# Side-chain swaps in a minibinder for a TnpC homeodomain protein

Our target was the transposase TnpC homeodomain domain-containing protein from a Verrucomicrobiota bacterium.

Target sequence: MPNKIEQLAAQREALLAQLQSIERLRRGSLSRQTYAKKAAGQERHQGPCFVLQGFHQGKKFSQRVPADQSQQVQQQVNNFKRFEDLADQCVTVTDQITQLAEGQTGSKKNSSRRRSKPGALREPRSS

Starting binder: MSSRSRIRRERLLEAALEAFKKHFDEKADDENGGLISSSEVINEIVSAFKSALEEILEMLSKS

Folding the sequences together gives this model.
Amino acid sequence: MPNKIEQLAAQREALLAQLQSIERLRRGSLSRQTYAKKAAGQERHQGPCFVLQGFHQGKKFSQRVPADQSQQVQQQVNNFKRFEDLADQCVTVTDQITQLAEGQTGSKKNSSRRRSKPGALREPRSS
Amino acid sequence: MSSRSRIRRERLLEAALEAFKKHFDEKADDENGGLISSSEVINEIVSAFKSALEEILEMLSKS
Repeated sequence: MPNKIEQLAAQREALLAQLQSIERLRRGSLSRQTYAKKAAGQERHQGPCFVLQGFHQGKKFSQRVPADQSQQVQQQVNNFKRFEDLADQCVTVTDQITQLAEGQTGSKKNSSRRRSKPGALREPRSS
Repeated sequence: MSSRSRIRRERLLEAALEAFKKHFDEKADDENGGLISSSEVINEIVSAFKSALEEILEMLSKS
């Protein structure tokens, strides 16, 4: 019976392999800021300025990013979002496996729908 | 399934995910904006996560 549990286990292994394939990860979000101070003097043209911001171990961080590195840093930020999403999927798949393993107790007869938690970062998961 | 069983499962899986995030934070380079660029470090983080998930599966399958 190569059933749902075996399919889920294979899916879990594929997710773990995708996690290991991501090579550069960076926490935070990168913002592009153009700042023009026209109050006192002539237009002091500064920009674009790129700022990496986020939280790390409960502490806020803020770091300037040179413009010629901004694309690489954005890719690294995107990679971390994917890394985080893949880890969430691993947890979901593991949960599904444990639910099927417990279904033998008969408590799954009226399989109630699962509730996904809406507290995560917005991800376009469903169309 | 019972509400006690569901709560236990959710706690174990949430703990595994929290441990995964903590492991990342311990390895991230704070002076370089939280960067991890070593495939060896990434493999270590992922292998520990895989082991935690496997342990949870075994614990829940036995009960």

Every structure and binding effect here was computed, and none was measured.

## F24K and L53G

When it came to F24K with L53G, predicted binding got far worse. Binder F24 had rested against target L25, R27 and F80, and binder L53 against target C90 and T94. The variant had no reliable pose, perhaps because both helices lost hydrophobic support. The starting design remained the running best.

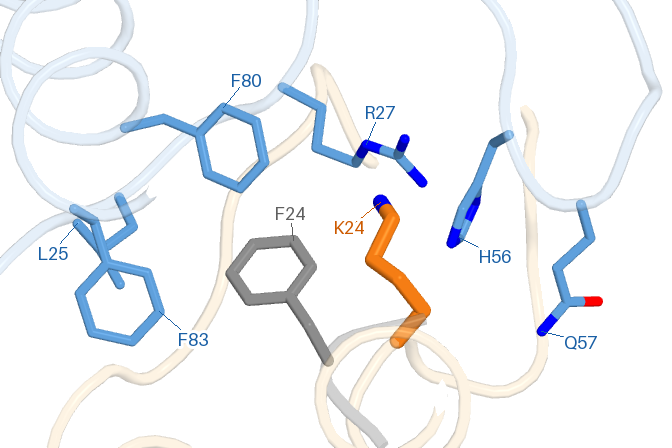
F24K overlaid on the earlier pose near target L25, R27 and F80, with the old side chain gray, the new one orange and target residues blue. The close-ups each come from a single predicted structure, whose polar contacts are dashed; some don't hold up in repeat predictions, and the text doesn't count them.

## S5N and D30E

Against the target, S5N with D30E made for an essentially unchanged binder in the prediction. The binder's hydrogen bonds from S5 to target E102 and from D30 to target H56 disappeared, although E30 still leaned on H56. Apparently neither bond was essential. The running best stood.

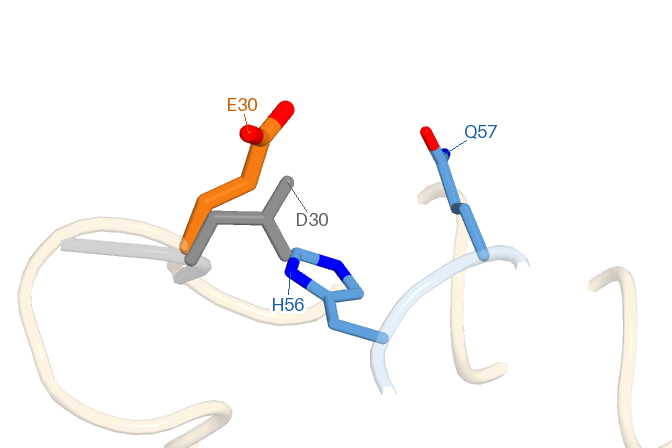
D30E beside target H56 and Q57.

## F24L and N32E

My read on F24L with N32E was a probable gain in predicted affinity. Binder L24 left target L25 and R27 for F80 and F83, while binder E32 kept the backbone hydrogen bond to target R26. Binder I42 and I45 also settled against target F83. The smaller leucine may have allowed closer packing, but neither swap was tested alone. This became the running best.

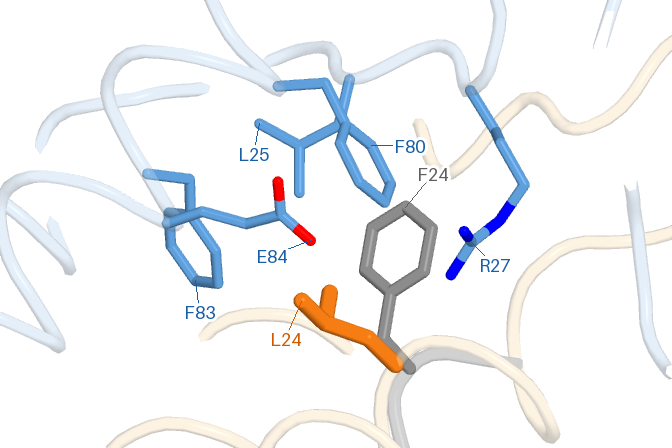
F24L among target L25, R27, F80 and F83.

## F20M and S38Q

The predicted affinity class for F20M with S38Q was unaltered. Binder M20 kept the ring's contact with target F83 but lost A87. Binder S38 had only grazed target E23, and Q38 found no lasting partner. A flexible hydrophobic residue seemed an adequate substitute for the ring, but the swaps were not kept.

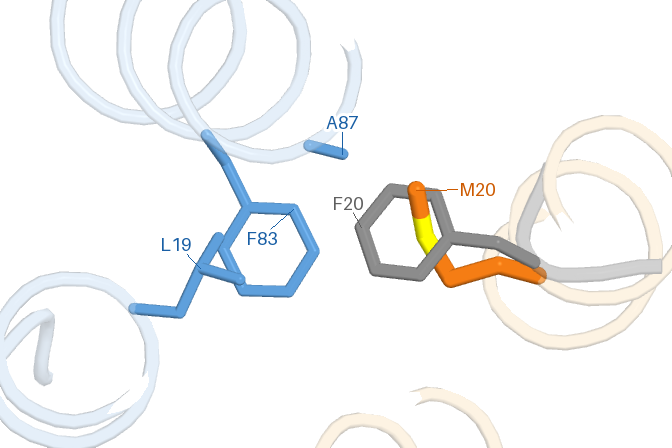
F20M near target L19, F83 and A87.

## R9P and L53E

Introduced into the running best, R9P with L53E produced a large predicted loss in binding, leaving no trustworthy pose. Binder R9 had formed salt bridges with target D95 and E102. Proline cannot do that and strains helices, while glutamate put a charge where binder L53 had met target C90 and T94. Either could explain the loss, and both were dropped.

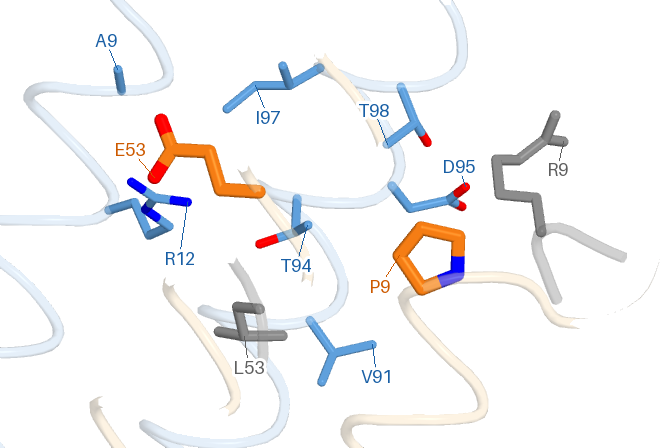
R9P and L53E overlaid on the earlier pose near target T94, D95 and T98.

## L13R and I36Q

L13R with I36Q seemed to diminish predicted affinity sharply. Binder R13 lay against target V91 and D95, losing the leucine's contact with T94. Binder Q36 moved from target L25 to R26, and the loop's backbone hydrogen bonds to target L25, R26 and R27 vanished. That unzipping plausibly contributed, and the pair was discarded.

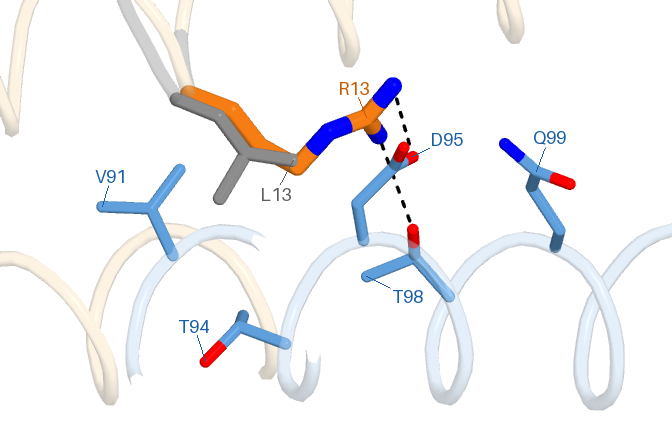
L13R near target V91, T94 and D95.

## S5W and L57G

With S5W and L57G, predicted binding stayed about where it was. Binder W5 lost the hydrogen bond to target E102. Binder L57 had covered target T94, I97 and T98, whereas glycine merely brushed T98. This end of the interface appeared forgiving. The running best was unchanged.

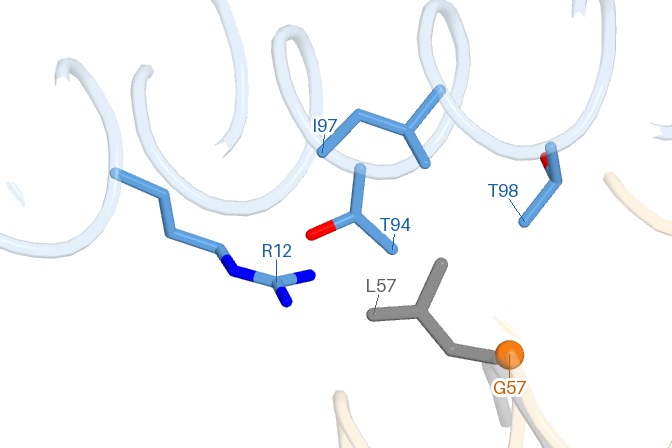
L57G near target T94, I97 and T98.

## I42A and V46S

I42A with V46S made for a far worse predicted binder, with no dependable pose. Binder I42 had touched target E23, L25 and F83, and binder V46 had touched target L19, Q20 and F83. Shrinking both probably left this largely hydrophobic patch poorly filled. Neither swap was kept.

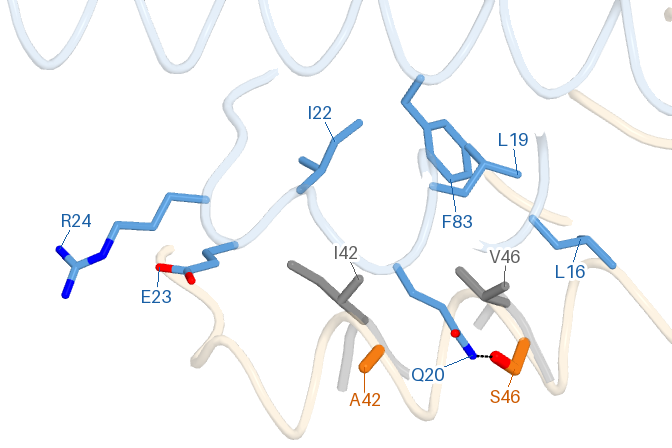
I42A and V46S near target L19, Q20, E23 and F83.

## D25W and G34W

For D25W with G34W, the prediction was probably no real difference. Binder W25 traded a salt bridge with target R27 for packing on R27, H56 and F80 and a hydrogen bond to E84. Binder W34 kept its backbone bond to target R27 and reached H56 and F61. Hydrogen bonds lost nearby may have offset the added packing. The running best held.

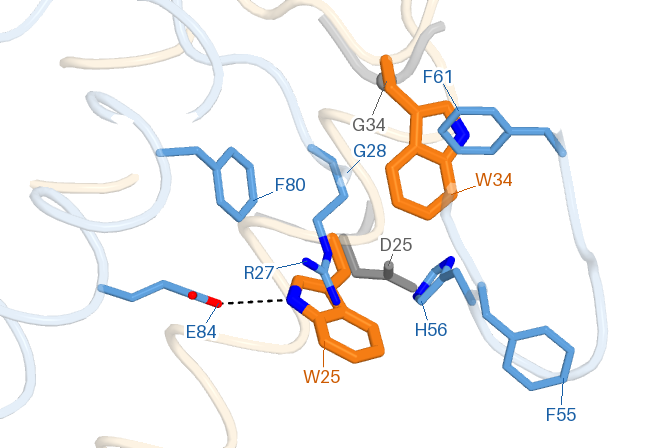
G34W and D25W around target R27, H56, F61 and F80.

## I42T and L57M

The predicted affinity class for I42T with L57M was improved. Binder T42 only skimmed target I22, L25 and F83, and binder M57 kept target T94 and T98 but lost I97. Those thinner contacts do not explain the gain. Changes elsewhere might: binder L17 reached target D88, binder L24 reached target E84, and binder D29 made a backbone hydrogen bond to target H56. This became the running best.

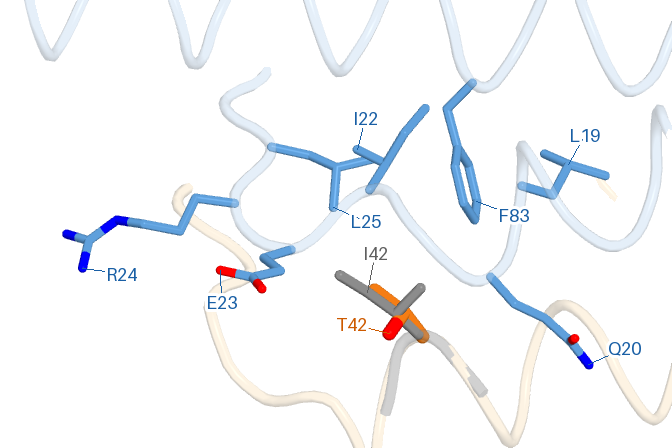
I42T near target I22, L25 and F83.

## L13I and N43D

Added to the running best, L13I with N43D produced a large loss in predicted binding. Binder I13 kept target D95 but exchanged T94 for V91, as arginine had. Binder position 43 hardly met target Q20 before or after. Leucine's shape may matter, though such small shifts do not fully explain the drop. Both swaps were dropped.

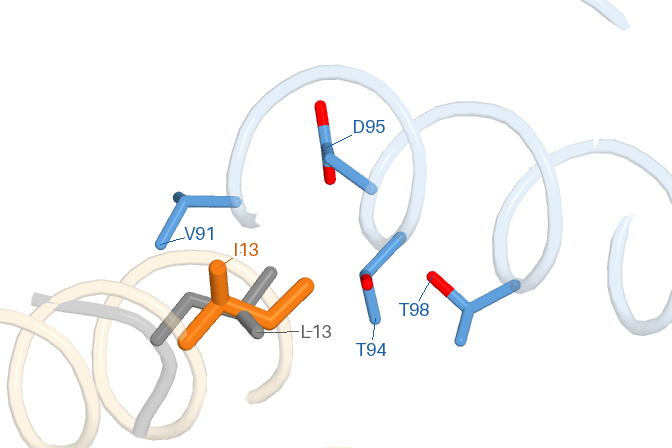
L13I near target V91, T94 and D95.

## G33A and F49V

G33A with F49V seemed to weaken predicted affinity greatly, and no convincing pose emerged. Binder F49 had spanned target L19, A87, C90 and V91, a hollow that valine is probably too short to fill. Binder G33 made only glancing contacts, but alanine may have restricted the loop's turn. The running best stood.

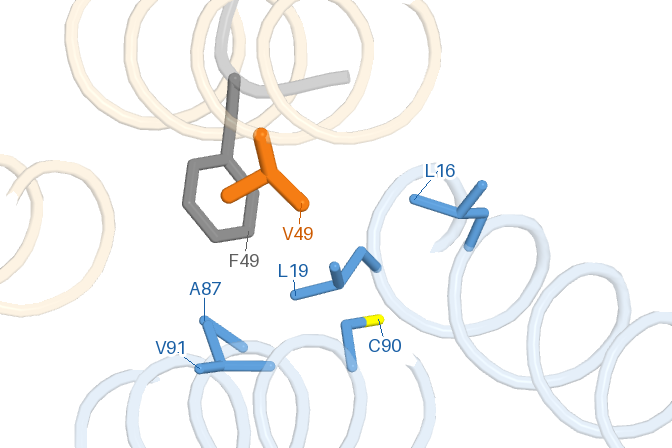
F49V among target L19, A87, C90 and V91.

## I36K and I45L

When it came to I36K with I45L, predicted binding got much worse, and the pose was unresolved. Binder I36 had packed against target L25 and paired with its backbone, while binder I45 had touched target F83. Lysine may suit that extended backbone less than a beta-branched residue does, though I45L could share the blame. Neither was retained.

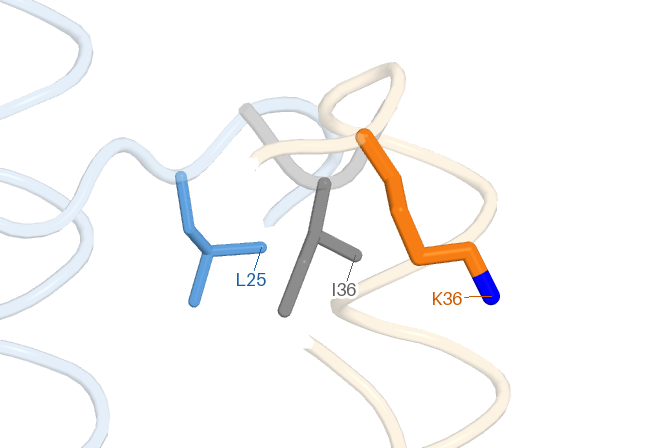
I36K overlaid on the earlier pose beside target L25.

## L17K and L35P

L17K with L35P made for a much poorer binder in the model. Binder K17 kept the contacts with target A87, D88 and V91 and added a salt bridge to D88. But binder P35 lost target R26 and Q76, and the pose shifted, separating binder L24 from target F80 and E84. Proline may have distorted the loop. The pair was discarded.

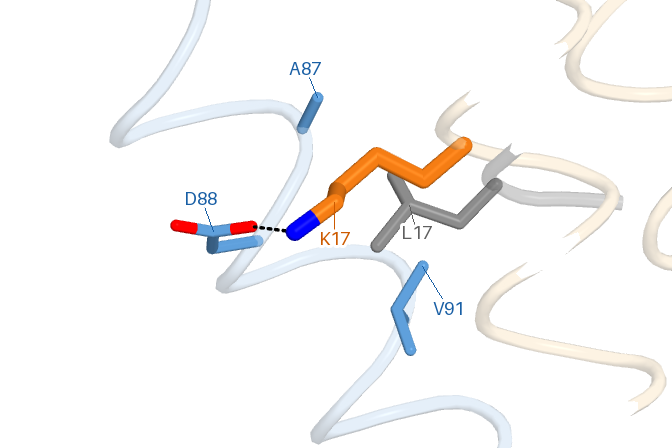
L17K beside target A87, D88 and V91.

## R9E and A28S

My read on R9E with A28S was a probable loss in predicted affinity. Binder E9 gained a hydrogen bond to target T98, but put a negative charge beside target D95 and E102, where arginine had made salt bridges. Binder S28 also loosened the contact with target R27. Repulsion is a likely contributor, and the running best was kept.

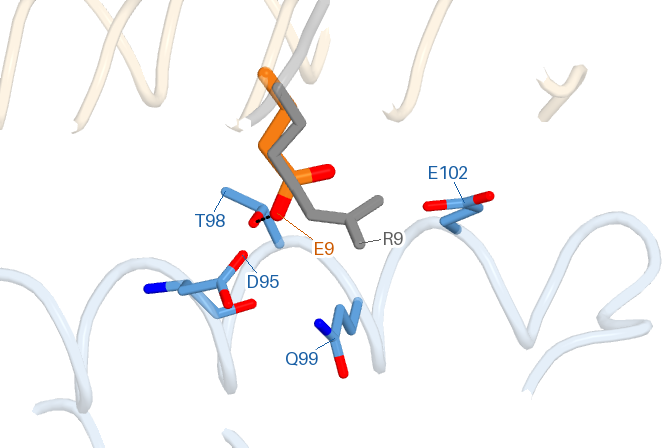
R9E near target D95, T98 and E102.

## I36L and E54L

The predicted affinity class for I36L with E54L was severely compromised, with no credible pose. Binder E54 had scarcely reached target R12, whereas binder I36 secured the loop against target L25. Leucine, like glutamine and lysine before it, lacks isoleucine's beta branch, which may matter here, although each came with another swap. These swaps were dropped too.

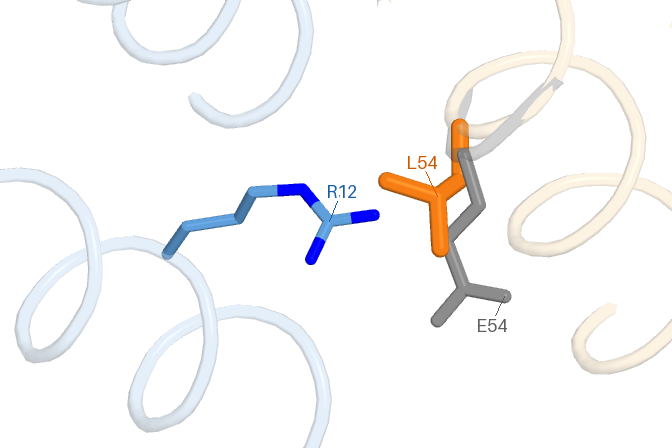
E54L overlaid on the earlier pose near target R12.

## What this target wants

The overall best carried F24L, N32E, I42T and L57M. It had a confidently modelled interface and was predicted to bind far better than the start.

Final binder: MSSRSRIRRERLLEAALEAFKKHLDEKADDEEGGLISSSEVTNEIVSAFKSALEEIMEMLSKS

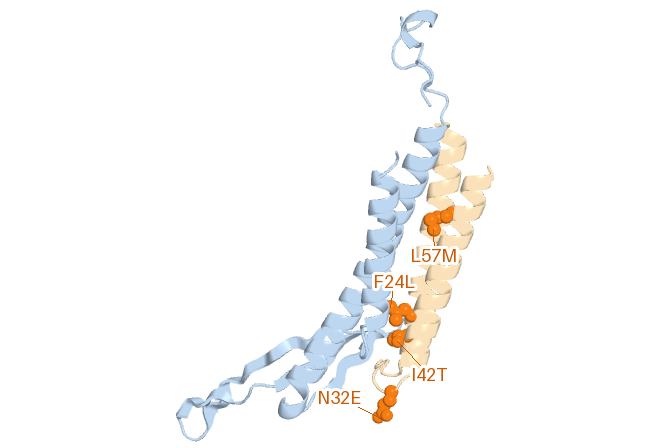
The final complex, with the target pale blue, the binder pale orange and side chains that differ from the start as orange spheres.

Because swaps came in pairs, lessons about single positions are inferences. The predictions favored a hydrophobic binder face: L13 against target T94, L17 and F49 around target A87 and V91, and F20, L24, I45 and V46 around target F83. They also favored a positive residue at binder position 9, facing target D95 and E102, and a loop whose G34 and I36 paired with the backbone of target R27 and L25. Binder positions 5, 30, 38 and 57 looked tolerant, and threonine sufficed at 42.

The predictions argued against replacing binder L13 or I36 even with an isomer, shrinking V46 or F49, putting glycine or glutamate at 53, reversing the charge at 9, and placing proline at 9 or 35. Extra contacts alone did not ensure better predicted binding.